Designing a minibinder against phosphoglycerate kinase

This site on phosphoglycerate kinase posed a mixed chemical problem: aromatic side chains lay among acidic and basic ones, so a binder had to cover nonpolar surface without stranding charges. The starting point was a helical minibinder of 88 residues, and each new design was made from the best so far, called the working design. All structures and binding effects here were computed, not measured.

Target sequence, possibly a single domain: MGLDMYACTVPAGTISKPVDFVDDITVMDKDECRESRECVQGLFYWRKCPDLHGWMEKLYREKGGRDQDFNCAPVQLTMEDIERLEADILSDSLPKTGGFFFGASDTEADKPMHLEFVAKAKAALDEGLEVYYDSWW

Starting binder: MEEEARRILEEYKNAPPEERFYAYAYLRRQAKENRGKYTREELERLMRYLREKLREIKREGIPEDSPLYLAADYLYKIAVQFYEELNQ

Co-folded model of the target and the binder:
């Protein structure tokens, strides 16, 4: 058990607002998701990276998100958000975050992984896809 | 719900890591679509089954980031959530 973290892509025009868009991203059938880029597709997976999760929660709150636990509460990631995330990664400015099931971040060891995500997210956004972050804990 | 859970876990028993995203997407939909459809007794049986399944998966050394573990864990979390909602 623990913090599972996902970044996913969806087609342009899918996400109607920066938070509270779960209905926009509900897939019809997992087999269709495997075969089509016209539904939710996986972009990146993390497990127990609480400092990144805390950064995502700050963004979620800035966008008006009100889920008290920030669990199963997706947030859209725009190019501006990803550029901000990249800057915060490079300056070691991710918030120090903890939780019973979250584990612990290792800032130096995690940095290459987080920059890999940033590169993948930028590429997806440049292709015209939309990107979001979600978690389940 | 228990029969469906058994079928789902059999599907993920030997699934490769990329199936994590499809398990995630599918089970998010299941949590939305099946809210309120099950009795307390059905959820109690499901929760017992999934607790034992998670113990078996642990004993077999299957990783916590495997599709099988994630599917069992998410199904358990869904069952607990539905069960708690019945007690409100």
């Amino acid at each position: 058990m623990g913090l599972d973290m996902y970044a996913c892509t969806v087609p342009a025009g899918t996400i109607s607002k920066p938070v509270d868009f779960v209905d926009d991203i509900t897939v019809m059938d997992k087999d269709e998701c495997r075969e089509s880029r016209e539904c939710v597709q996986g972009l990146f997976y993390w497990r127990k990276c609480p400092d990144l999760h805390g950064w995502m929660e700050k963004l979620y709150r800035e966008k008006g998100g009100r889920d008290q636990d920030f669990n199963c509460a997706p947030v859209q990631l725009t190019m501006e958000d990803i550029e901000r995330l990249e800057a915060d990664i490079l300056s070691d400015s991710l918030p120090k975050t903890g939780g019973f099931f979250f584990g612990a971040s290792d800032t130096e060891a995690d940095k290459p992984m987080h920059l890999e995500f940033v590169a993948k997210a930028k590429a997806a956004l440049d292709e015209g896809l939309e990107v979001y972050y979600d978690s389940w804990w | 719900m228990e029969e469906e859970a058994r079928r789902i876990l059999e599907e993920y028993k030997n699934a490769p890591p990329e199936e994590r995203f499809y398990a995630y997407a599918y089970l998010r939909r299941q949590a939305k679509e099946n809210r309120g459809k099950y009795t307390r007794e059905e959820l109690e049986r499901l929760m017992r089954y999934l607790r034992e399944k998670l113990r078996e998966i642990k004993r077999e050394g299957i990783p916590e980031d495997s599709p099988l573990y994630l599917a069992a864990d998410y199904l358990y979390k869904i069952a607990v959530q539905f069960y708690e909602e019945l007690n409100q």

1. The first mutation was binder tyrosine 74 to histidine. The tyrosine hydrogen-bonded to target Asp4 and Tyr6 and lay against Tyr6 and Trp136. Predicted binding moved sharply upward, and this became the working design. His74 kept the bond to target Tyr6 and touched Asp4 and Trp136, while binder Leu70 and Lys77 gained contacts. The smaller ring may have let helix 4 settle closer.

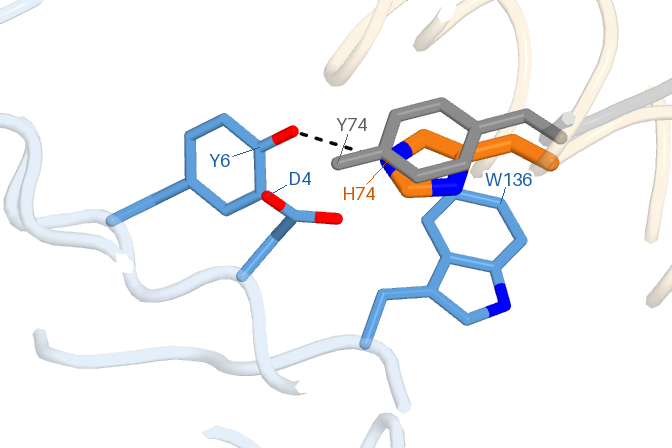
Tyrosine 74 to histidine, with the old side chain gray, the new one orange, and target Asp4, Tyr6 and Trp136 blue. Here and below, any dashes link polar atoms that lie close in one sampled model; the text goes by what most predictions agree on, which may be fewer bonds.

2. Arginine 28 to leucine replaced a residue that paired with target Asp134, hydrogen-bonded to the Cys72 backbone and leaned on Trp136. Severe impairment was predicted, and Arg28 stayed. The variant could not be placed reliably, perhaps because leucine offered neither polar interaction.

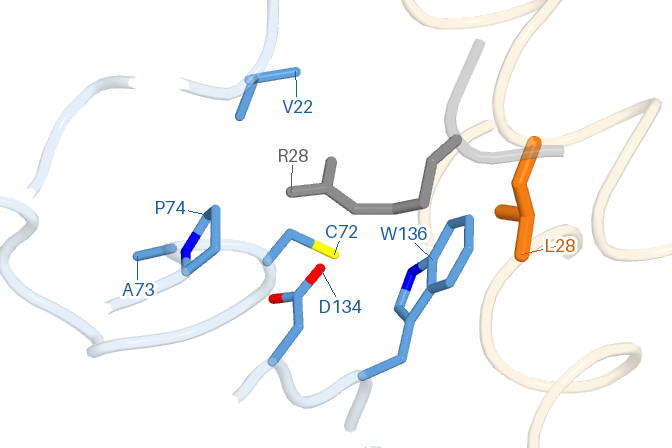
Arginine 28 to leucine, overlaid on the earlier pose beside target Cys72, Asp134 and Trp136.

3. Leucine 27 to alanine shortened a side chain resting on target Trp136. Computed affinity improved, and the mutation was kept. Alanine still reached that tryptophan, while binder Phe21 gained target Cys8 and binder Tyr22 gained target Lys30. Less bulk probably let helix 2 seat better.

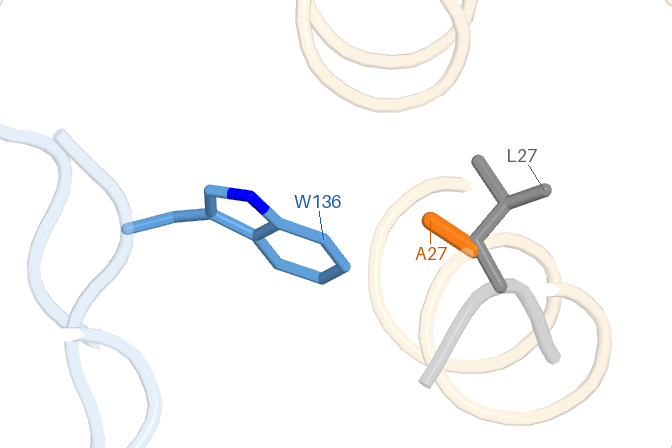
Leucine 27 to alanine beside target Trp136.

4. Lysine 32 to arginine altered a residue that grazed target Asp23 and Ile25. Predicted binding moved in neither direction, so lysine remained. Arginine only brushed target Val22, Asp23 and Thr26, apparently trading one marginal contact for another.

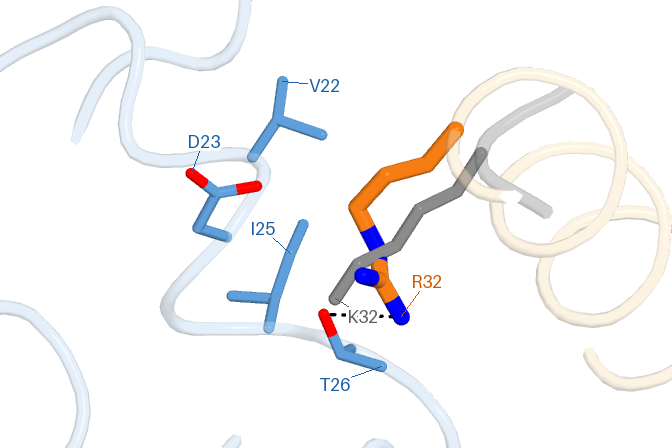
Lysine 32 to arginine near target Val22, Asp23, Ile25 and Thr26.

5. Aspartate 73 to glutamate lengthened an acid lying near the like charge of target Asp4. The prediction was impairment, and the mutation was dropped. Glutamate touched target Met1, hydrogen-bonded to the Gly2 backbone and paired with Arg47, while staying near Asp4. These added contacts did not explain the decline.

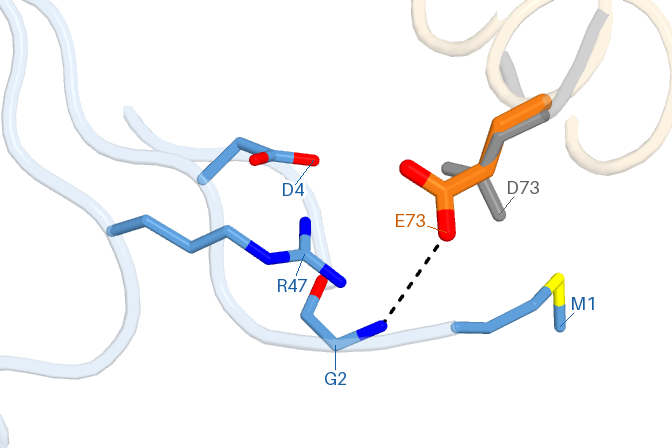
Aspartate 73 to glutamate with target Met1, Gly2, Asp4 and Arg47.

6. Arginine 20 to serine trimmed a side chain lying against target Tyr45. Modelled affinity declined steeply, so arginine was retained. Serine only skimmed target Tyr6 and was presumably too short to cover the Tyr45 ring.

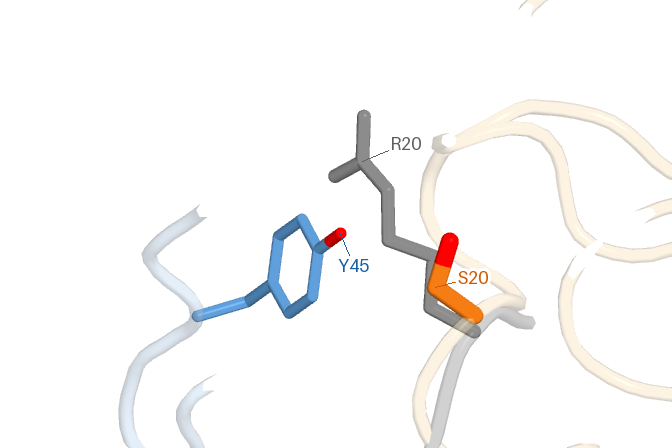
Arginine 20 to serine beside target Tyr45.

7. Tyrosine 24 to isoleucine replaced a ring that contacted target Tyr6, Cys8, Asp134 and Trp136 and hydrogen-bonded to Tyr132 and Asp134. Predicted binding went sharply downward, and tyrosine stayed. No dependable bound arrangement emerged. Isoleucine branches close to the backbone, which may have fitted this space poorly.

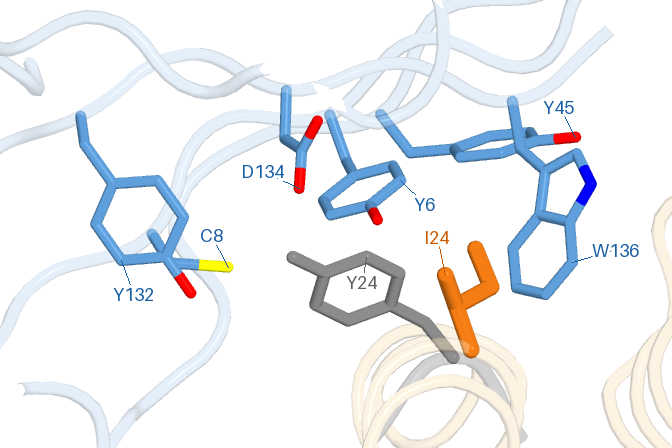
Tyrosine 24 to isoleucine among target Tyr6, Cys8, Tyr132, Asp134 and Trp136.

8. This design combined asparagine 14 to aspartate with alanine 25 to phenylalanine. Asn14, in a binder loop, had no lasting target contact, and Ala25 grazed target Val27 and Met28. Improvement was predicted, and both mutations entered the working design. Phe25 lay against target Cys8, Val40 and Gln41, while Asp14 found no steady partner. Added nonpolar contact was a plausible cause, though neither mutation was tested alone.

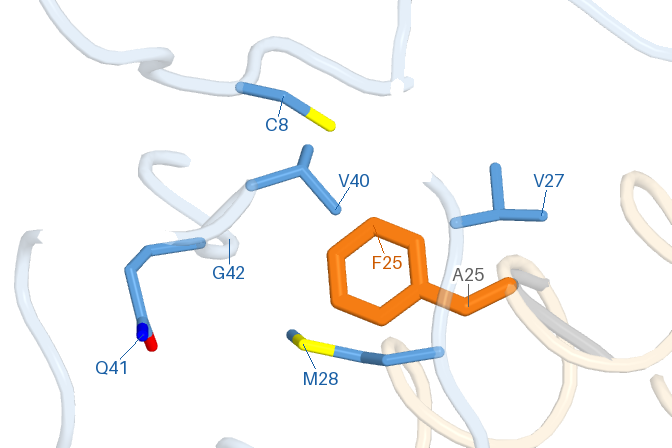
Alanine 25 to phenylalanine near target Cys8, Val27, Met28, Val40 and Gln41.

9. Phenylalanine 21 to isoleucine exchanged a ring nestled among target Tyr6, Cys8, Gly42, Phe44 and Tyr45. Expected affinity declined, and phenylalanine remained. Isoleucine reached only target Gly42, suggesting that this pocket needed a broad aromatic surface.

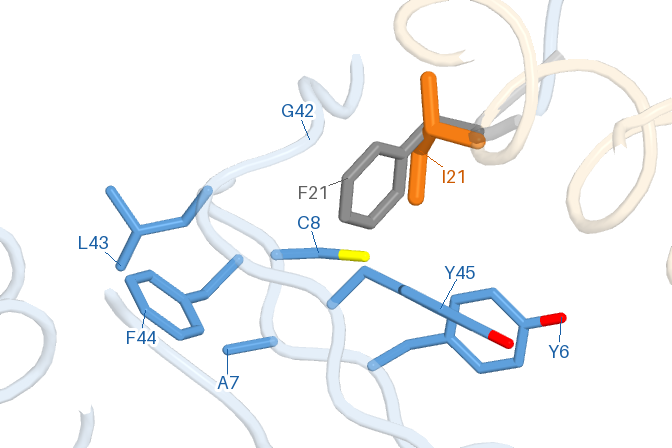
Phenylalanine 21 to isoleucine among target Tyr6, Cys8, Gly42, Phe44 and Tyr45.

10. Phenylalanine 21 to arginine came with phenylalanine 25 to serine, changing both the ring in that pocket and the one on target Cys8, Val40 and Gln41. Computed binding fell a long way, and neither was kept. Arg21 touched target Gln41 and Gly42 and hydrogen-bonded to the Val40 backbone, while Ser25 bonded to target Asp29. These polar contacts apparently could not repay the lost nonpolar packing.

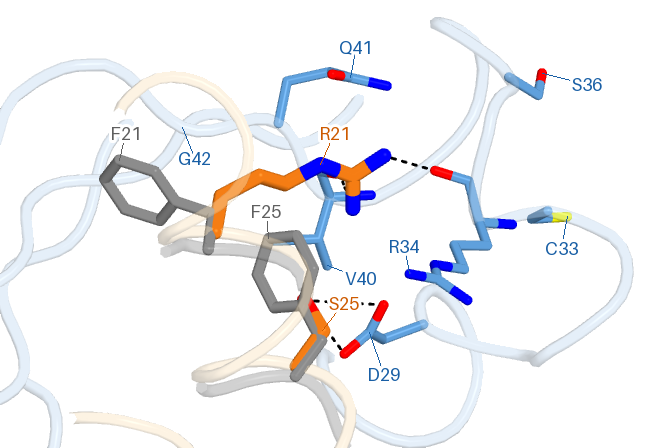
Phenylalanine 21 to arginine and phenylalanine 25 to serine with target Asp29, Val40, Gln41 and Gly42.

11. Phenylalanine 25 to valine shrank the residue covering target Cys8, Val40 and Gln41. The prediction was a wash, leaving Phe25 in place. Valine met target Lys30 and Val40, so a smaller hydrophobic group seemed sufficient.

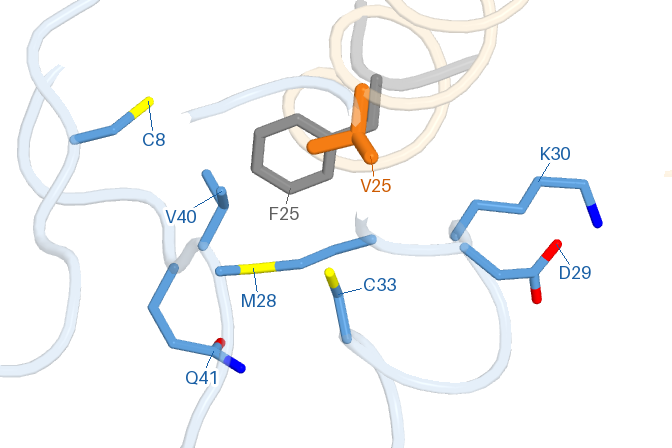
Phenylalanine 25 to valine near target Cys8, Lys30, Val40 and Gln41.

12. Tyrosine 12 to alanine changed a helix 1 residue with no persistent target contact. Predicted affinity declined, and tyrosine stayed. Alanine had no steady partner either, although binder Lys77 lost target Trp137. Direct contacts gave no explanation, but the ring may have supported the binder's fold.

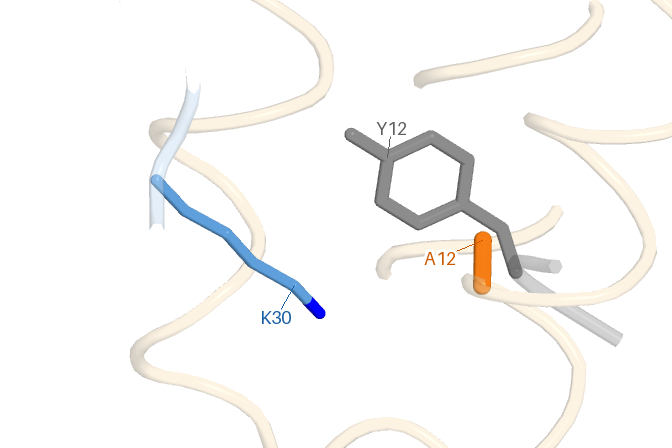
Tyrosine 12 to alanine, shown with target Lys30.

13. Lysine 32 to arginine was paired with histidine 74 to tyrosine. Lys32 by now hydrogen-bonded to the backbone of target Asp23, and His74 engaged target Asp4, Tyr6 and Trp136. Modelled binding moved downward, and the pair was discarded. Arg32 made only glancing contacts, and Tyr74 bonded to target Asp4 and Tyr6, but helix 2 lost some packing. The earlier single mutations pointed to tyrosine as the likelier cause.

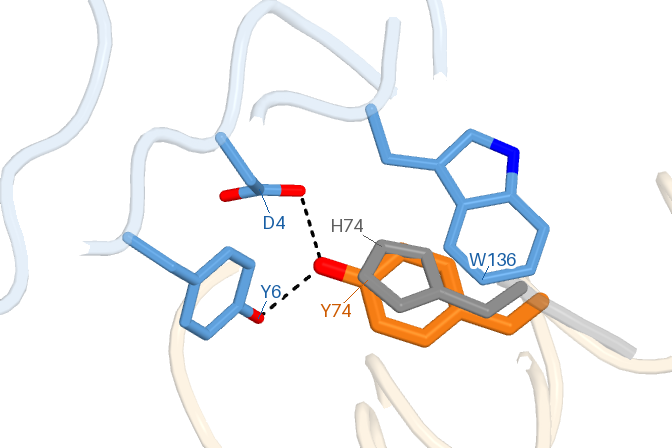
Histidine 74 to tyrosine beside target Asp4, Tyr6 and Trp136.

14. Phenylalanine 25 to leucine again varied the contact with target Cys8, Val40 and Gln41. Little change was predicted, and the working design stood. Leucine held only target Val40, which suggested that this was the useful contact.

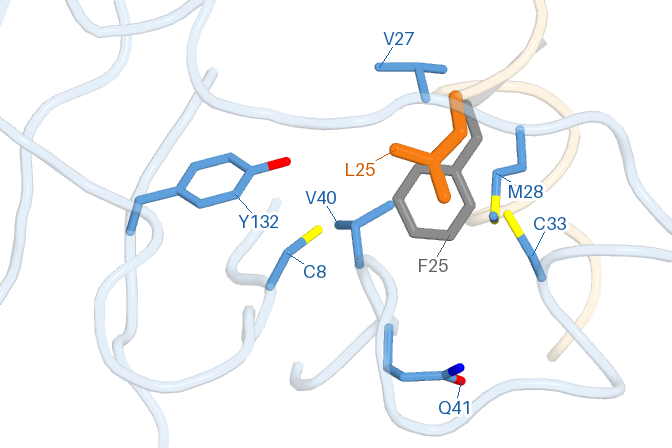
Phenylalanine 25 to leucine near target Cys8, Val40 and Gln41.

15. Aspartate 73 to glutamate and histidine 74 to phenylalanine changed neighbors near target Asp4, where the histidine also bonded to target Tyr6 and touched Trp136. Computed affinity declined greatly, and both were rejected. Glu73 again reached target Met1, Gly2 and Arg47, while Phe74 touched target Asp4, Tyr6 and Trp136 without hydrogen bonding. A larger, nonpolar ring may have compounded the cost of glutamate.

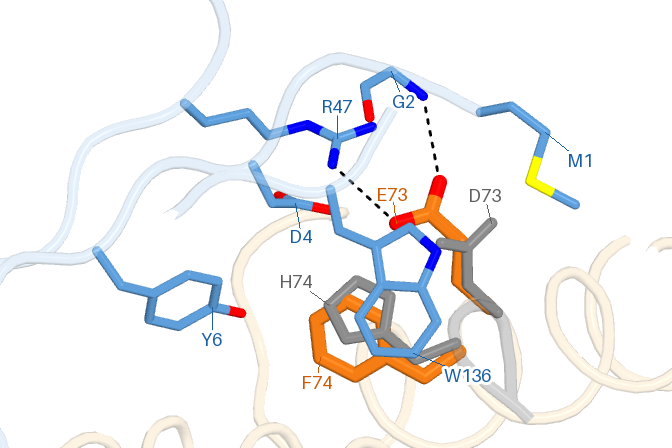
Histidine 74 to phenylalanine and aspartate 73 to glutamate with target Met1, Asp4, Tyr6, Arg47 and Trp136.

16. Tyrosine 24 to methionine replaced the ring that lay among target Tyr6, Cys8 and Trp136 and bonded to Asp134. Predicted binding showed no clear shift, so tyrosine remained. Methionine still met target Tyr6 and Trp136, implying that a flexible chain could substitute and that the hydrogen bond was dispensable.

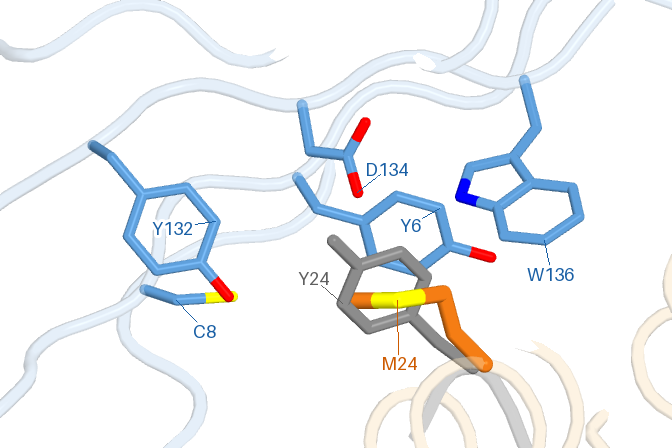
Tyrosine 24 to methionine among target Tyr6, Cys8, Asp134 and Trp136.

17. Tyrosine 22 to arginine accompanied glutamate 64 to proline. Tyr22 rested on target Lys30 and Arg34, and Glu64 formed a salt bridge with target Arg47. A wash was predicted, and neither was adopted. Arg22 sat near the like charge of target Arg34, and Pro64 still touched target Arg47. New contacts, including binder Arg29 pairing with target Asp31, may have offset the losses.

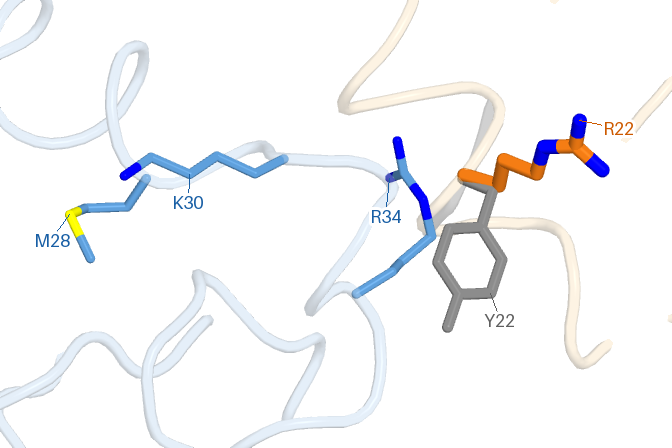
Tyrosine 22 to arginine near target Met28, Lys30 and Arg34.

Design 8 was the best overall, with a confidently modelled interface and far better predicted binding than the start. It carried asparagine 14 to aspartate, alanine 25 to phenylalanine, leucine 27 to alanine and tyrosine 74 to histidine.

Final binder: MEEEARRILEEYKDAPPEERFYAYFYARRQAKENRGKYTREELERLMRYLREKLREIKREGIPEDSPLYLAADHLYKIAVQFYEELNQ

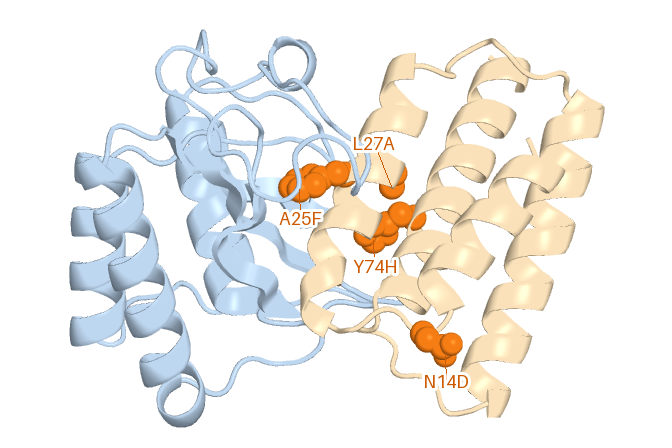
The final complex, with the target pale blue, the binder pale orange and the mutated side chains as orange spheres.

The predictions favored an interface carried by binder helix 2, with a long arginine at 20 over target Tyr45, an aromatic ring at 21 in the pocket around target Phe44, and an arginine at 28 pairing with target Asp134. Binder position 24 accepted tyrosine or methionine against target Tyr6 and Trp136, position 25 accepted hydrophobic groups of several sizes against target Val40, and position 27 did better with alanine than leucine. On binder helix 4, they favored the shorter acid at 73 and a compact, hydrogen-bonding histidine at 74.

The binder mutations tried at 22 and 64 together, and at 32 alone, were tolerated. The predictions argued against shortening Arg20 or Arg28, placing isoleucine at 21 or 24, making 21 and 25 polar together, enlarging the ring at 74, or removing the ring of Tyr12, even though it had no steady hold on the target.